Target, a carrier domain-containing protein from Alphaproteobacteria (possibly one domain of it): MSDKASIVQFLIAALEKKRGPVPGADAVEQERYRYLDGGHVDSFALLHFIMEIEAEYGITLTAEDTQSDEFRWIGGLAGLIAGKLG

Starting binder, a nanobody of 120 residues: QVQLQESGGGLVQPGGSLRLSCAASGLTFRHYVMSWYRQAPGKERELVATTLSTVDLAQYADSVKGRFTISRDNAKNTVSLQMNSLKPEDTAVYYCNLIAISRGVEYSYWGQGTQVTVSS

The two are predicted to dock like this:
Amino acid sequence: MSDKASIVQFLIAALEKKRGPVPGADAVEQERYRYLDGGHVDSFALLHFIMEIEAEYGITLTAEDTQSDEFRWIGGLAGLIAGKLG
Amino acid sequence: QVQLQESGGGLVQPGGSLRLSCAASGLTFRHYVMSWYRQAPGKERELVATTLSTVDLAQYADSVKGRFTISRDNAKNTVSLQMNSLKPEDTAVYYCNLIAISRGVEYSYWGQGTQVTVSS
């Protein structure tokens, strides 16, 4: 079972592979990063990111999930994922 | 099989407007990127605008920013490109593209294209 902290680390690693360092001095600060609001992630990278998450955790991210505000920042997305793993 | 059908091309004067549409059928993917590309004679095909099916995210080539707007209707699996303030250099065949990923494999689908001609 994956806890939220391990999910946060997975998300940080996946984003850093695509767009470089996630800002923040530690994971707590990095969780607040709104990776979609700055225009730094293009649509193709985001598609790949969504598919990586679904494959890693064996979950489905619905349109309701991806249109939520939680989806747009690392800590919120980790919470959505953790909720599906229950 | 996913099929894409463009419409809305035509002949228009400089400064005019056109609205292109692309309807997707046979679609089984939840998440996919839809894009408009264009190709002028003797030029390489270039990305014009792109959007993701389930996230509010749209991106544009610098040459069309402020003039073109991509929008989507997810209930009808349709994307549109509103093209305003058209210039002769916008003359091209415009292609709709859909990219999806399933089980780590990328799938790419193209429409047949629609001609846009900007000429006085």
């Amino acid at each position: 079972m994956s806890d939220k902290a391990s999910i946060v680390q997975f998300l940080i690693a996946a984003l850093e592979k695509k767009r470089g360092p996630v800002p923040g001095a530690d994971a707590v600060e990095q969780e607040r990063y709104r990776y979609l609001d700055g225009g730094h992630v293009d649509s193709f990278a985001l598609l790949h990111f969504i598919m990586e998450i679904e494959a890693e955790y064996g979950i489905t991210l619905t349109a309701e999930d991806t249109q939520s505000d939680e989806f747009r920042w690392i800590g919120g997305l980790a919470g959505l994922i953790a909720g599906k793993l229950g | 099989q996913v099929q894409l059908q463009e419409s809305g091309g035509g002949l228009v004067q400089p400064g005019g407007s056109l609205r292109l549409s692309c309807a997707a059928s046979g679609l089984t993917f939840r998440h996919y990127v839809m894009s408009w590309y264009r190709q002028a004679p003797g030029k390489e095909r270039e990305l014009v605008a792109t959007t993701l099916s389930t996230v509010d995210l749209a991106q544009y080539a610098d040459s069309v920013k402020g003039r073109f707007t991509i929008s989507r209707d997810n209930a009808k699996n349709t994307v549109s490109l509103q093209m305003n303030s058209l210039k002769p250099e916008d003359t091209a065949v415009y292609y709709c593209n859909l990219i999806a990923i399933s089980r780590g494999v990328e799938y790419s689908y193209w429409g047949q294209g629609t001609q846009v001609t900007v000429s006085s």

The site is a largely helical surface where the target's F44, L46, L47, I50 and M51 form a hydrophobic patch, bordered by polar residues such as D42, S43, H48 and T66. All three binder CDRs reach it. Numbering is sequential along each chain rather than by an antibody scheme. The structures and binding effects described here, however believable, are computed and not measured. Each mutant is compared with the reference, the best design up to that point, and every substitution is in the binder.

## Mutant 1: L52T

L52T ranks worse than the starting design. In CDR2, leucine lies against the target's L46 and L47, whereas threonine reaches only L47. A shorter, more polar side chain probably covers this patch less well, despite new contacts from the binder's T50 and V55.

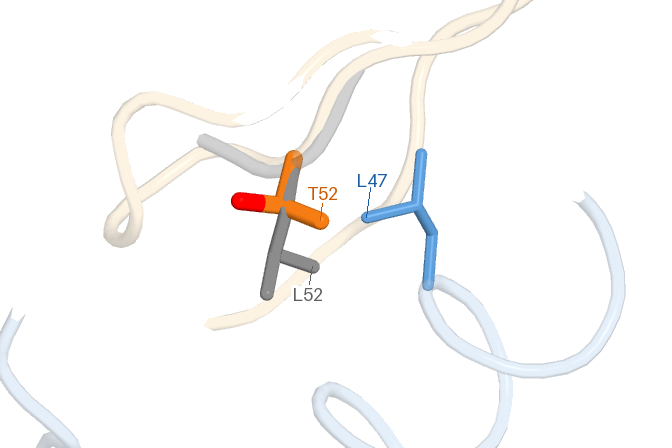
L52T beside the target's L47, with the old binder laid onto the new pose, the old side chain gray, the new one orange and the target blue. In every panel, a dashed line is a polar contact in that particular model; the text follows the consensus of the predictions, so the two can differ.

## Mutant 2: Y32R+I101P

Y32R+I101P is predicted to bind worse. Position 32 in CDR1 only grazes the target with either residue. In CDR3, I101 spans the target's L47, H48 and M51, while proline keeps M51 and meets A55 instead. Leaving L47 and H48 may be costly, although the two substitutions cannot be separated.

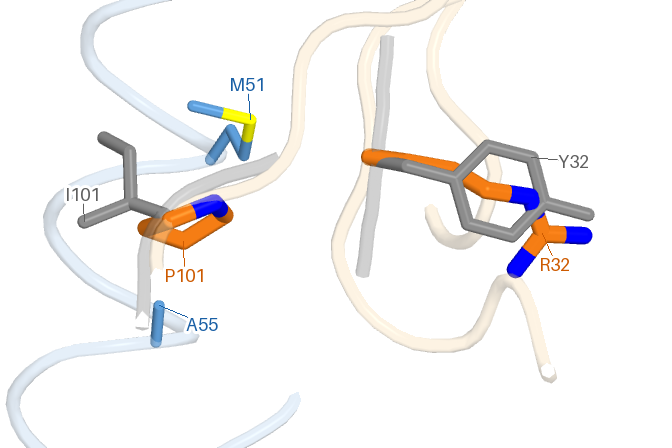
Y32R+I101P near the target's M51 and A55, with the old binder overlaid on the new pose.

## Mutant 3: L52V+Q59I

L52V+Q59I ranks far worse, and the pose shifts. Valine, like threonine, loses the target's L46. At CDR2 position 59, isoleucine touches the target's S43 and L47 but cannot reproduce glutamine's hydrogen bonds to the backbone of V41 and S43. Both losses plausibly loosen the loop.

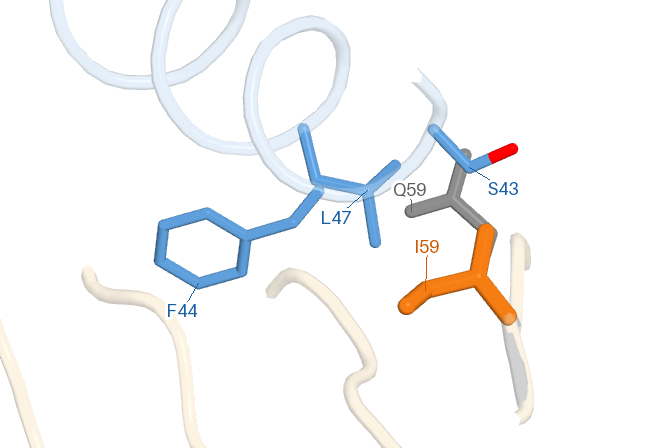
Q59I near the target's S43, F44 and L47, with the old binder overlaid on the new pose.

## Mutant 4: I99L

I99L is predicted to be advantageous and becomes the reference. This CDR3 position rests on the target's F44 before and after, so the contacts alone do not explain the gain. Leucine branches farther from the backbone and may fit the ring more comfortably.

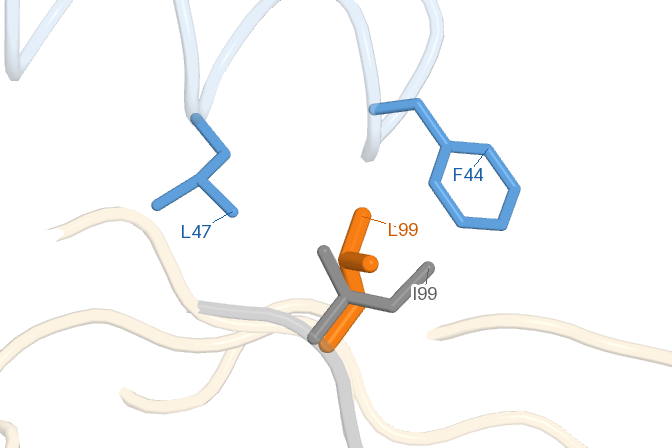
I99L with the target's F44 and L47.

## Mutant 5: T54V

T54V is predicted to be highly damaging. In CDR2, T54 touches the target's A63 and hydrogen-bonds to T66 through both backbone and side chain. Valine keeps the backbone bond and leans on T66, but loses the side-chain bond and the A63 contact. Since the two residues are nearly the same shape, the hydroxyl probably matters.

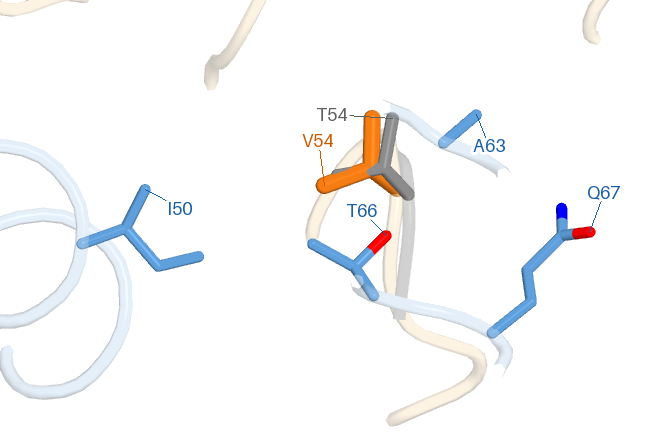
T54V among the target's I50, A63, T66 and Q67.

## Mutant 6: H31I+I101Y

H31I+I101Y ranks worse. At CDR1 position 31, isoleucine meets the target's L47 and I50, giving up histidine's contact with M51 and its hydrogen bond to the L61 backbone. Y101 retains the target's L47 and M51 but not H48, which also loses its bond to the binder's E106. Either substitution could be responsible.

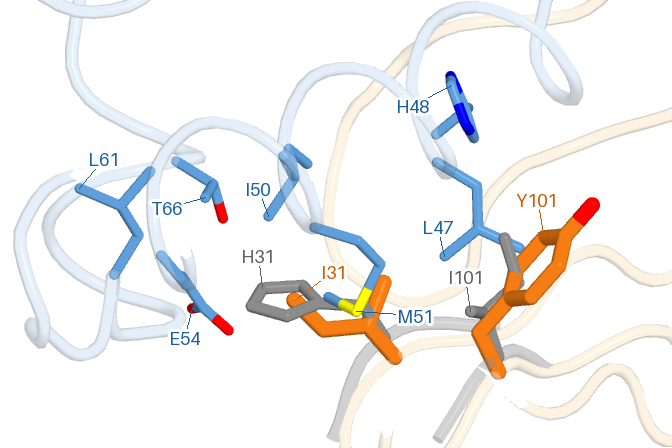
H31I+I101Y with the target's L47, H48, I50, M51 and L61.

## Mutant 7: V55I+I101Y

V55I+I101Y is predicted to bind worse, in a different pose. CDR2 position 55 leaves the target's L46 and F71 for T62, while Y101 lies along the target's M51, E52, A55 and E56. Both positions thus trade hydrophobic partners for more polar surroundings, a seemingly poor exchange.

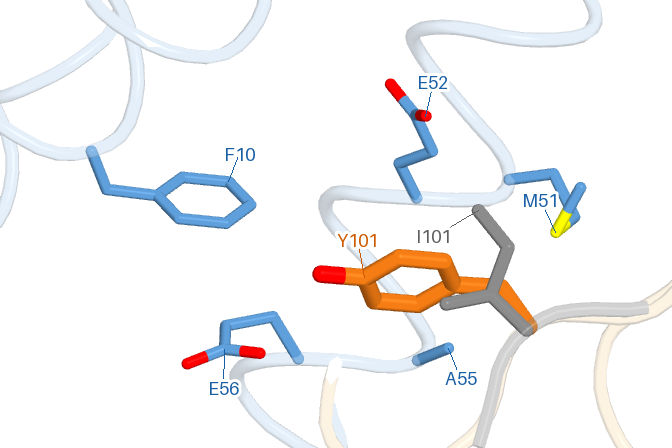
I101Y near the target's M51, E52, A55 and E56, with the old binder overlaid on the new pose.

## Mutant 8: V33P+L52I

V33P+L52I ranks far worse. Both positions keep their target partners: S43, F44 and L47 for CDR1 position 33, and L46 and L47 for position 52. Nearby, however, the binder's T50 and L57 lose hydrophobic contacts, and its Q59 bonds to the target's V41 backbone instead of S43. Proline's rigidity or isoleucine's branching may disturb these neighbors.

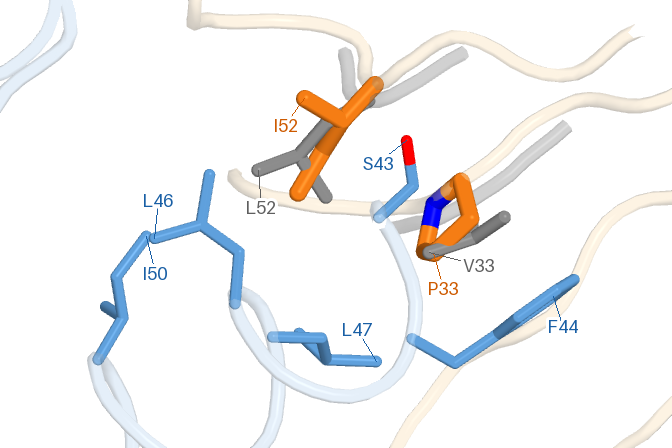
V33P+L52I against the target's S43, F44, L46 and L47.

## Mutant 9: L57S+I101L

For L57S+I101L, predicted binding is much worse. In CDR2, serine exchanges leucine's contact with the target's L46 for hydrogen bonding to S43. L101 keeps isoleucine's partners, but the binder's Q59 and E106 lose their bonds to the target's S43 and H48. The new polar contacts apparently do not repay these losses.

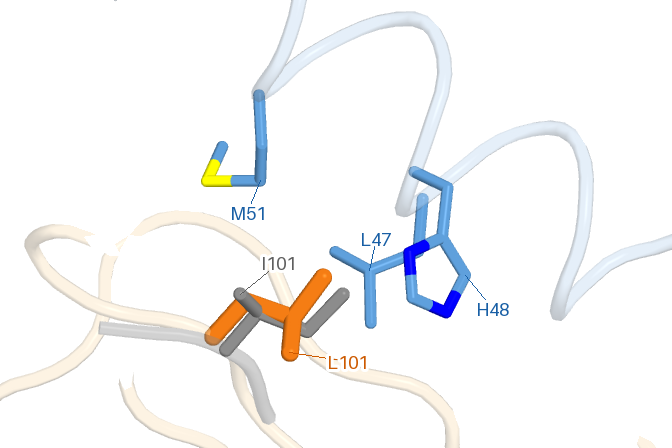
I101L with the target's L47, H48 and M51.

## Mutant 10: L52F+I101Y

L52F+I101Y ranks better, and both substitutions join I99L in the reference. Phenylalanine keeps the target's L46 and L47, extends to S43 and I50, and bonds to S43 through its backbone. Y101 here preserves the target's L47, H48 and M51. CDR2 also resettles, with L57 gaining a backbone bond to the target's S43. Fuller coverage by F52 is an attractive explanation, but neither substitution is tested alone.

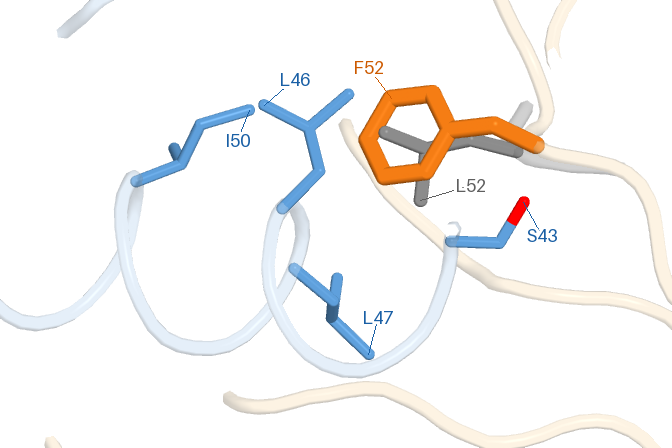
L52F against the target's S43, L46, L47 and I50.

## Mutant 11: F52S

F52S is predicted to be severely damaging. The ring's broad contact with the target's S43, L46, L47 and I50 shrinks to a glancing touch on L47, and the binder adopts another pose. This single substitution suggests that hydrophobic bulk at position 52 anchors the interface.

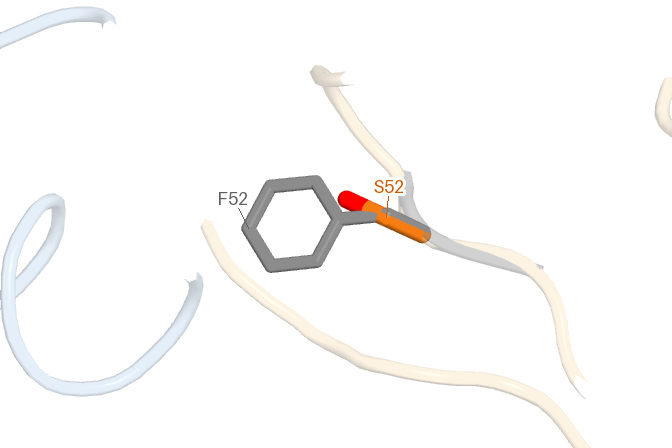
F52S, with the old binder overlaid on the new pose and no target residue close enough to be drawn.

## Mutant 12: R30S+G104P

R30S+G104P ranks worse. In CDR1, R30 forms a salt bridge with the target's E54 and lies along T60 and T62, whereas serine only brushes A63. In CDR3, proline loses glycine's faint contact with the target's M51. The cost could lie in the lost arginine contacts or in a stiffened CDR3.

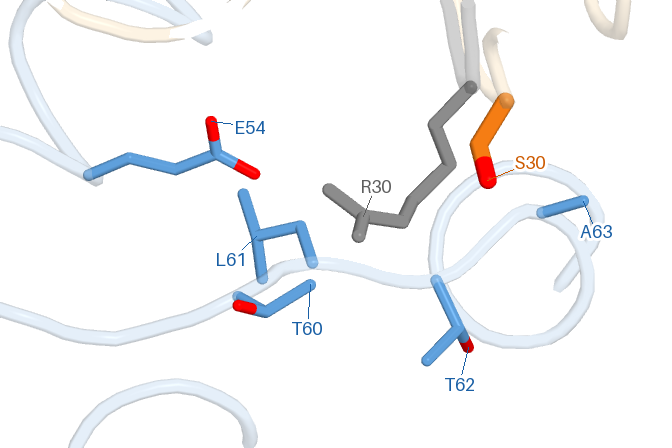
R30S near the target's E54, T60, T62 and A63.

## Mutant 13: R30K+S35E

R30K+S35E is predicted to bind far worse, and the pose changes. Lysine keeps the positive charge but none of arginine's contacts. At the end of CDR1, S35 just reaches the target's F44, while glutamate hydrogen-bonds to H48. A larger, charged residue so near the hydrophobic patch may force the rearrangement.

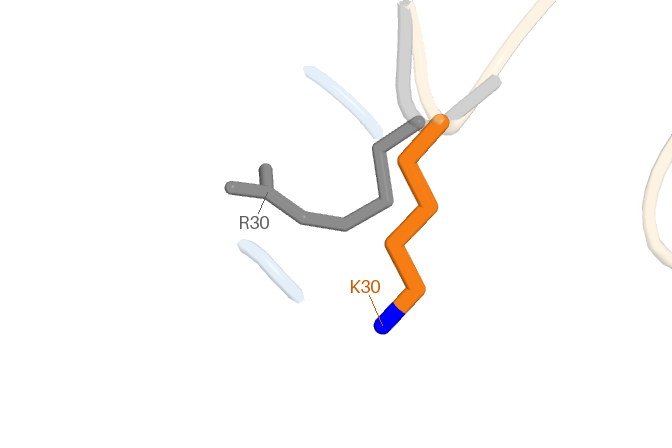
R30K, with the old binder overlaid on the new pose and no target residue within drawing range.

## Mutant 14: H31R+V33A

H31R+V33A ranks far worse. Arginine retains the bond to the target's L61 backbone and adds a salt bridge with E54. Alanine, however, scarcely reaches the target's S43 and L47 and loses F44, as does the binder's T50. Thinner central packing may outweigh the new charge pair.

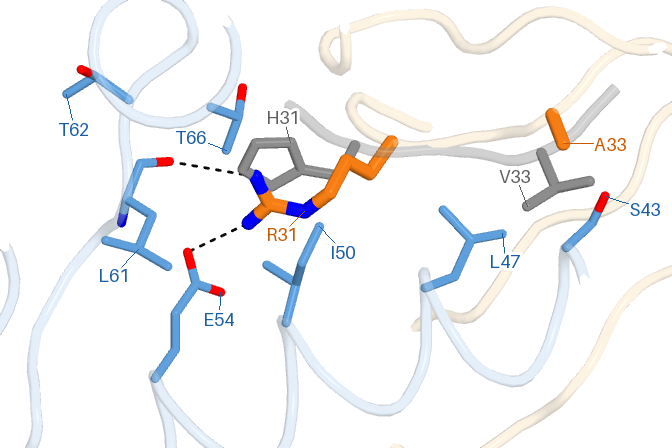
H31R+V33A with the target's S43, L47, I50, E54 and L61.

## Mutant 15: T54N+V55W

T54N+V55W is predicted to be damaging. Asparagine preserves the hydrogen bond to the target's T66 and adds a backbone bond to Q67. Tryptophan keeps the target's L46, reaches L36 and R72, and bonds to the T66 backbone. These richer contacts do not explain the decline, although the binder's F52 does lose touch with the target's S43.

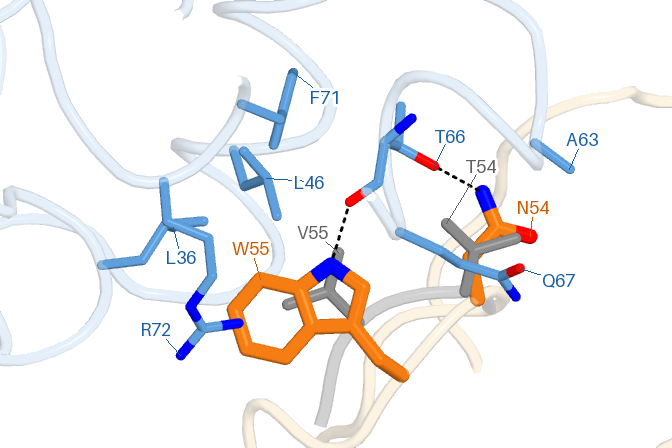
T54N+V55W among the target's L36, L46, T66, Q67 and R72.

## Mutant 16: H31M+L57Y

H31M+L57Y ranks much worse. Methionine keeps only the target's I50, losing T66 and the L61 backbone bond. Tyrosine spreads toward the target's L36 and bonds to the V41 backbone, but the backbone bonds from binder positions 52 and 57 to the target's S43 disappear. The larger ring may pry CDR2 away from that serine.

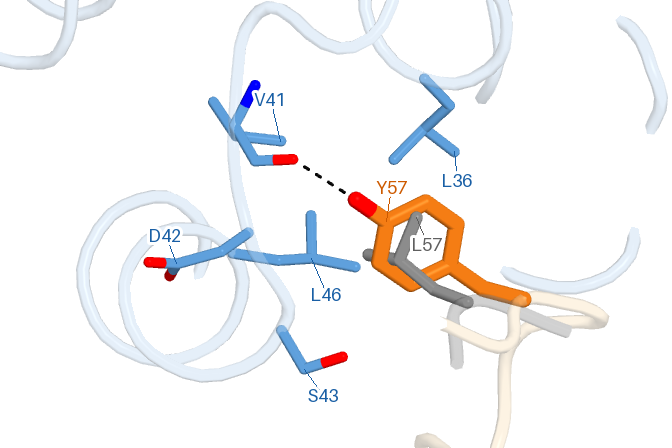
L57Y with the target's L36, V41, D42, S43 and L46.

## Mutant 17: R30K+H31I

R30K+H31I is predicted to bind better, and both substitutions enter the reference. The pair gives up the salt bridge with the target's E54 and the bond to its L61 backbone; I31 now rests on A63, which K30 merely skims. The binder's T54 gains a backbone bond to the target's Q67, while F52 loses its own to S43. These contacts do not readily explain the gain. Each substitution appeared earlier in a poorer mutant, so context evidently matters.

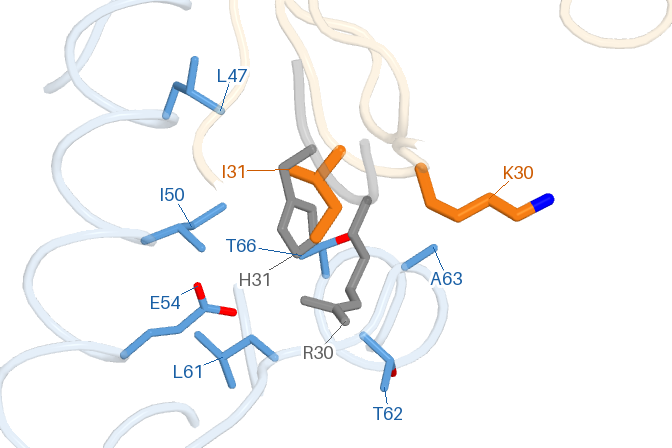
R30K+H31I near the target's E54, L61, T62 and A63.

## Mutant 18: F52W+Y101R

F52W+Y101R ranks far worse. Tryptophan keeps phenylalanine's partners, and arginine trades the target's H48 for a salt bridge with E54. Meanwhile the binder's T54 loses its contact with the target's A63 and its backbone bond to Q67. An oversized ring may displace CDR2, or a charge may suit the surface around the target's L47 and M51 poorly.

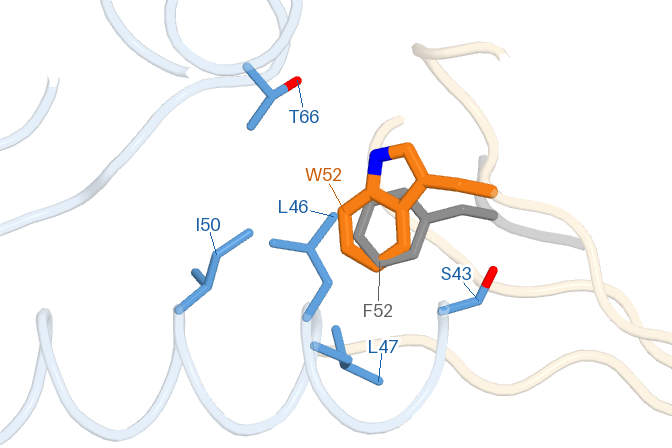
F52W against the target's S43, L46, L47, I50 and T66.

## Mutant 19: A100W

A100W is predicted to be neutral, leaving the reference unchanged. Alanine and tryptophan alike make only marginal contact with the target's L47, so the added bulk in CDR3 probably points away from the interface.

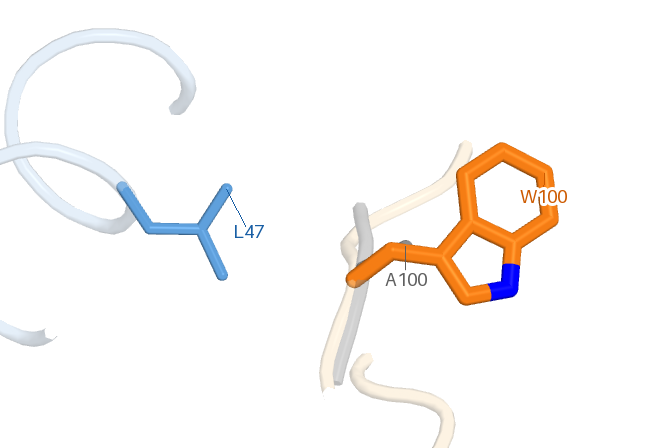
A100W near the target's L47.

## What the target favors

The best design is mutant 17, which carries R30K+H31I+L52F+I99L+I101Y and ranks far better than the start, with a confidently predicted interface.

Final sequence: QVQLQESGGGLVQPGGSLRLSCAASGLTFKIYVMSWYRQAPGKERELVATTFSTVDLAQYADSVKGRFTISRDNAKNTVSLQMNSLKPEDTAVYYCNLLAYSRGVEYSYWGQGTQVTVSS

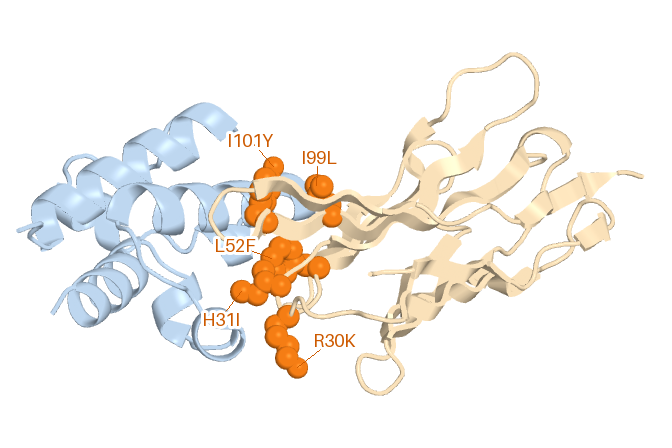
The final complex, with the target pale blue, the binder pale orange and the side chains that differ from the start as orange spheres.

The predictions favor well-fitted hydrophobic coverage of the target's central helix. Binder position 52 is best served, among the residues tried, by phenylalanine spanning the target's S43, L46, L47 and I50. The binder's V33 and L99 cover the target's F44 and L47, while its T50 and framework L47 also meet F44. The binder's Y101 extends this surface over the target's H48 and M51.

At the edges, the predictions favor a small hydrogen-bonding residue at binder position 54, with threonine engaging the target's T66 and Q67, supported by compact hydrophobic residues at 31 and 55. On the other side, the binder's L57 and Q59 combine packing against the target's D42 with hydrogen bonds to S43.

The predictions argue most directly against a small polar residue at binder position 52 and against removing the hydroxyl at 54. More tentatively, because these substitutions came in pairs, they disfavor shrinking 33 or 57, proline at 33 or 101, a nonpolar residue at 59, glutamate at 35, and very large rings at 52, 55 or 57. Neither additional contacts nor a salt bridge to the target's E54 is enough in itself to improve predicted binding.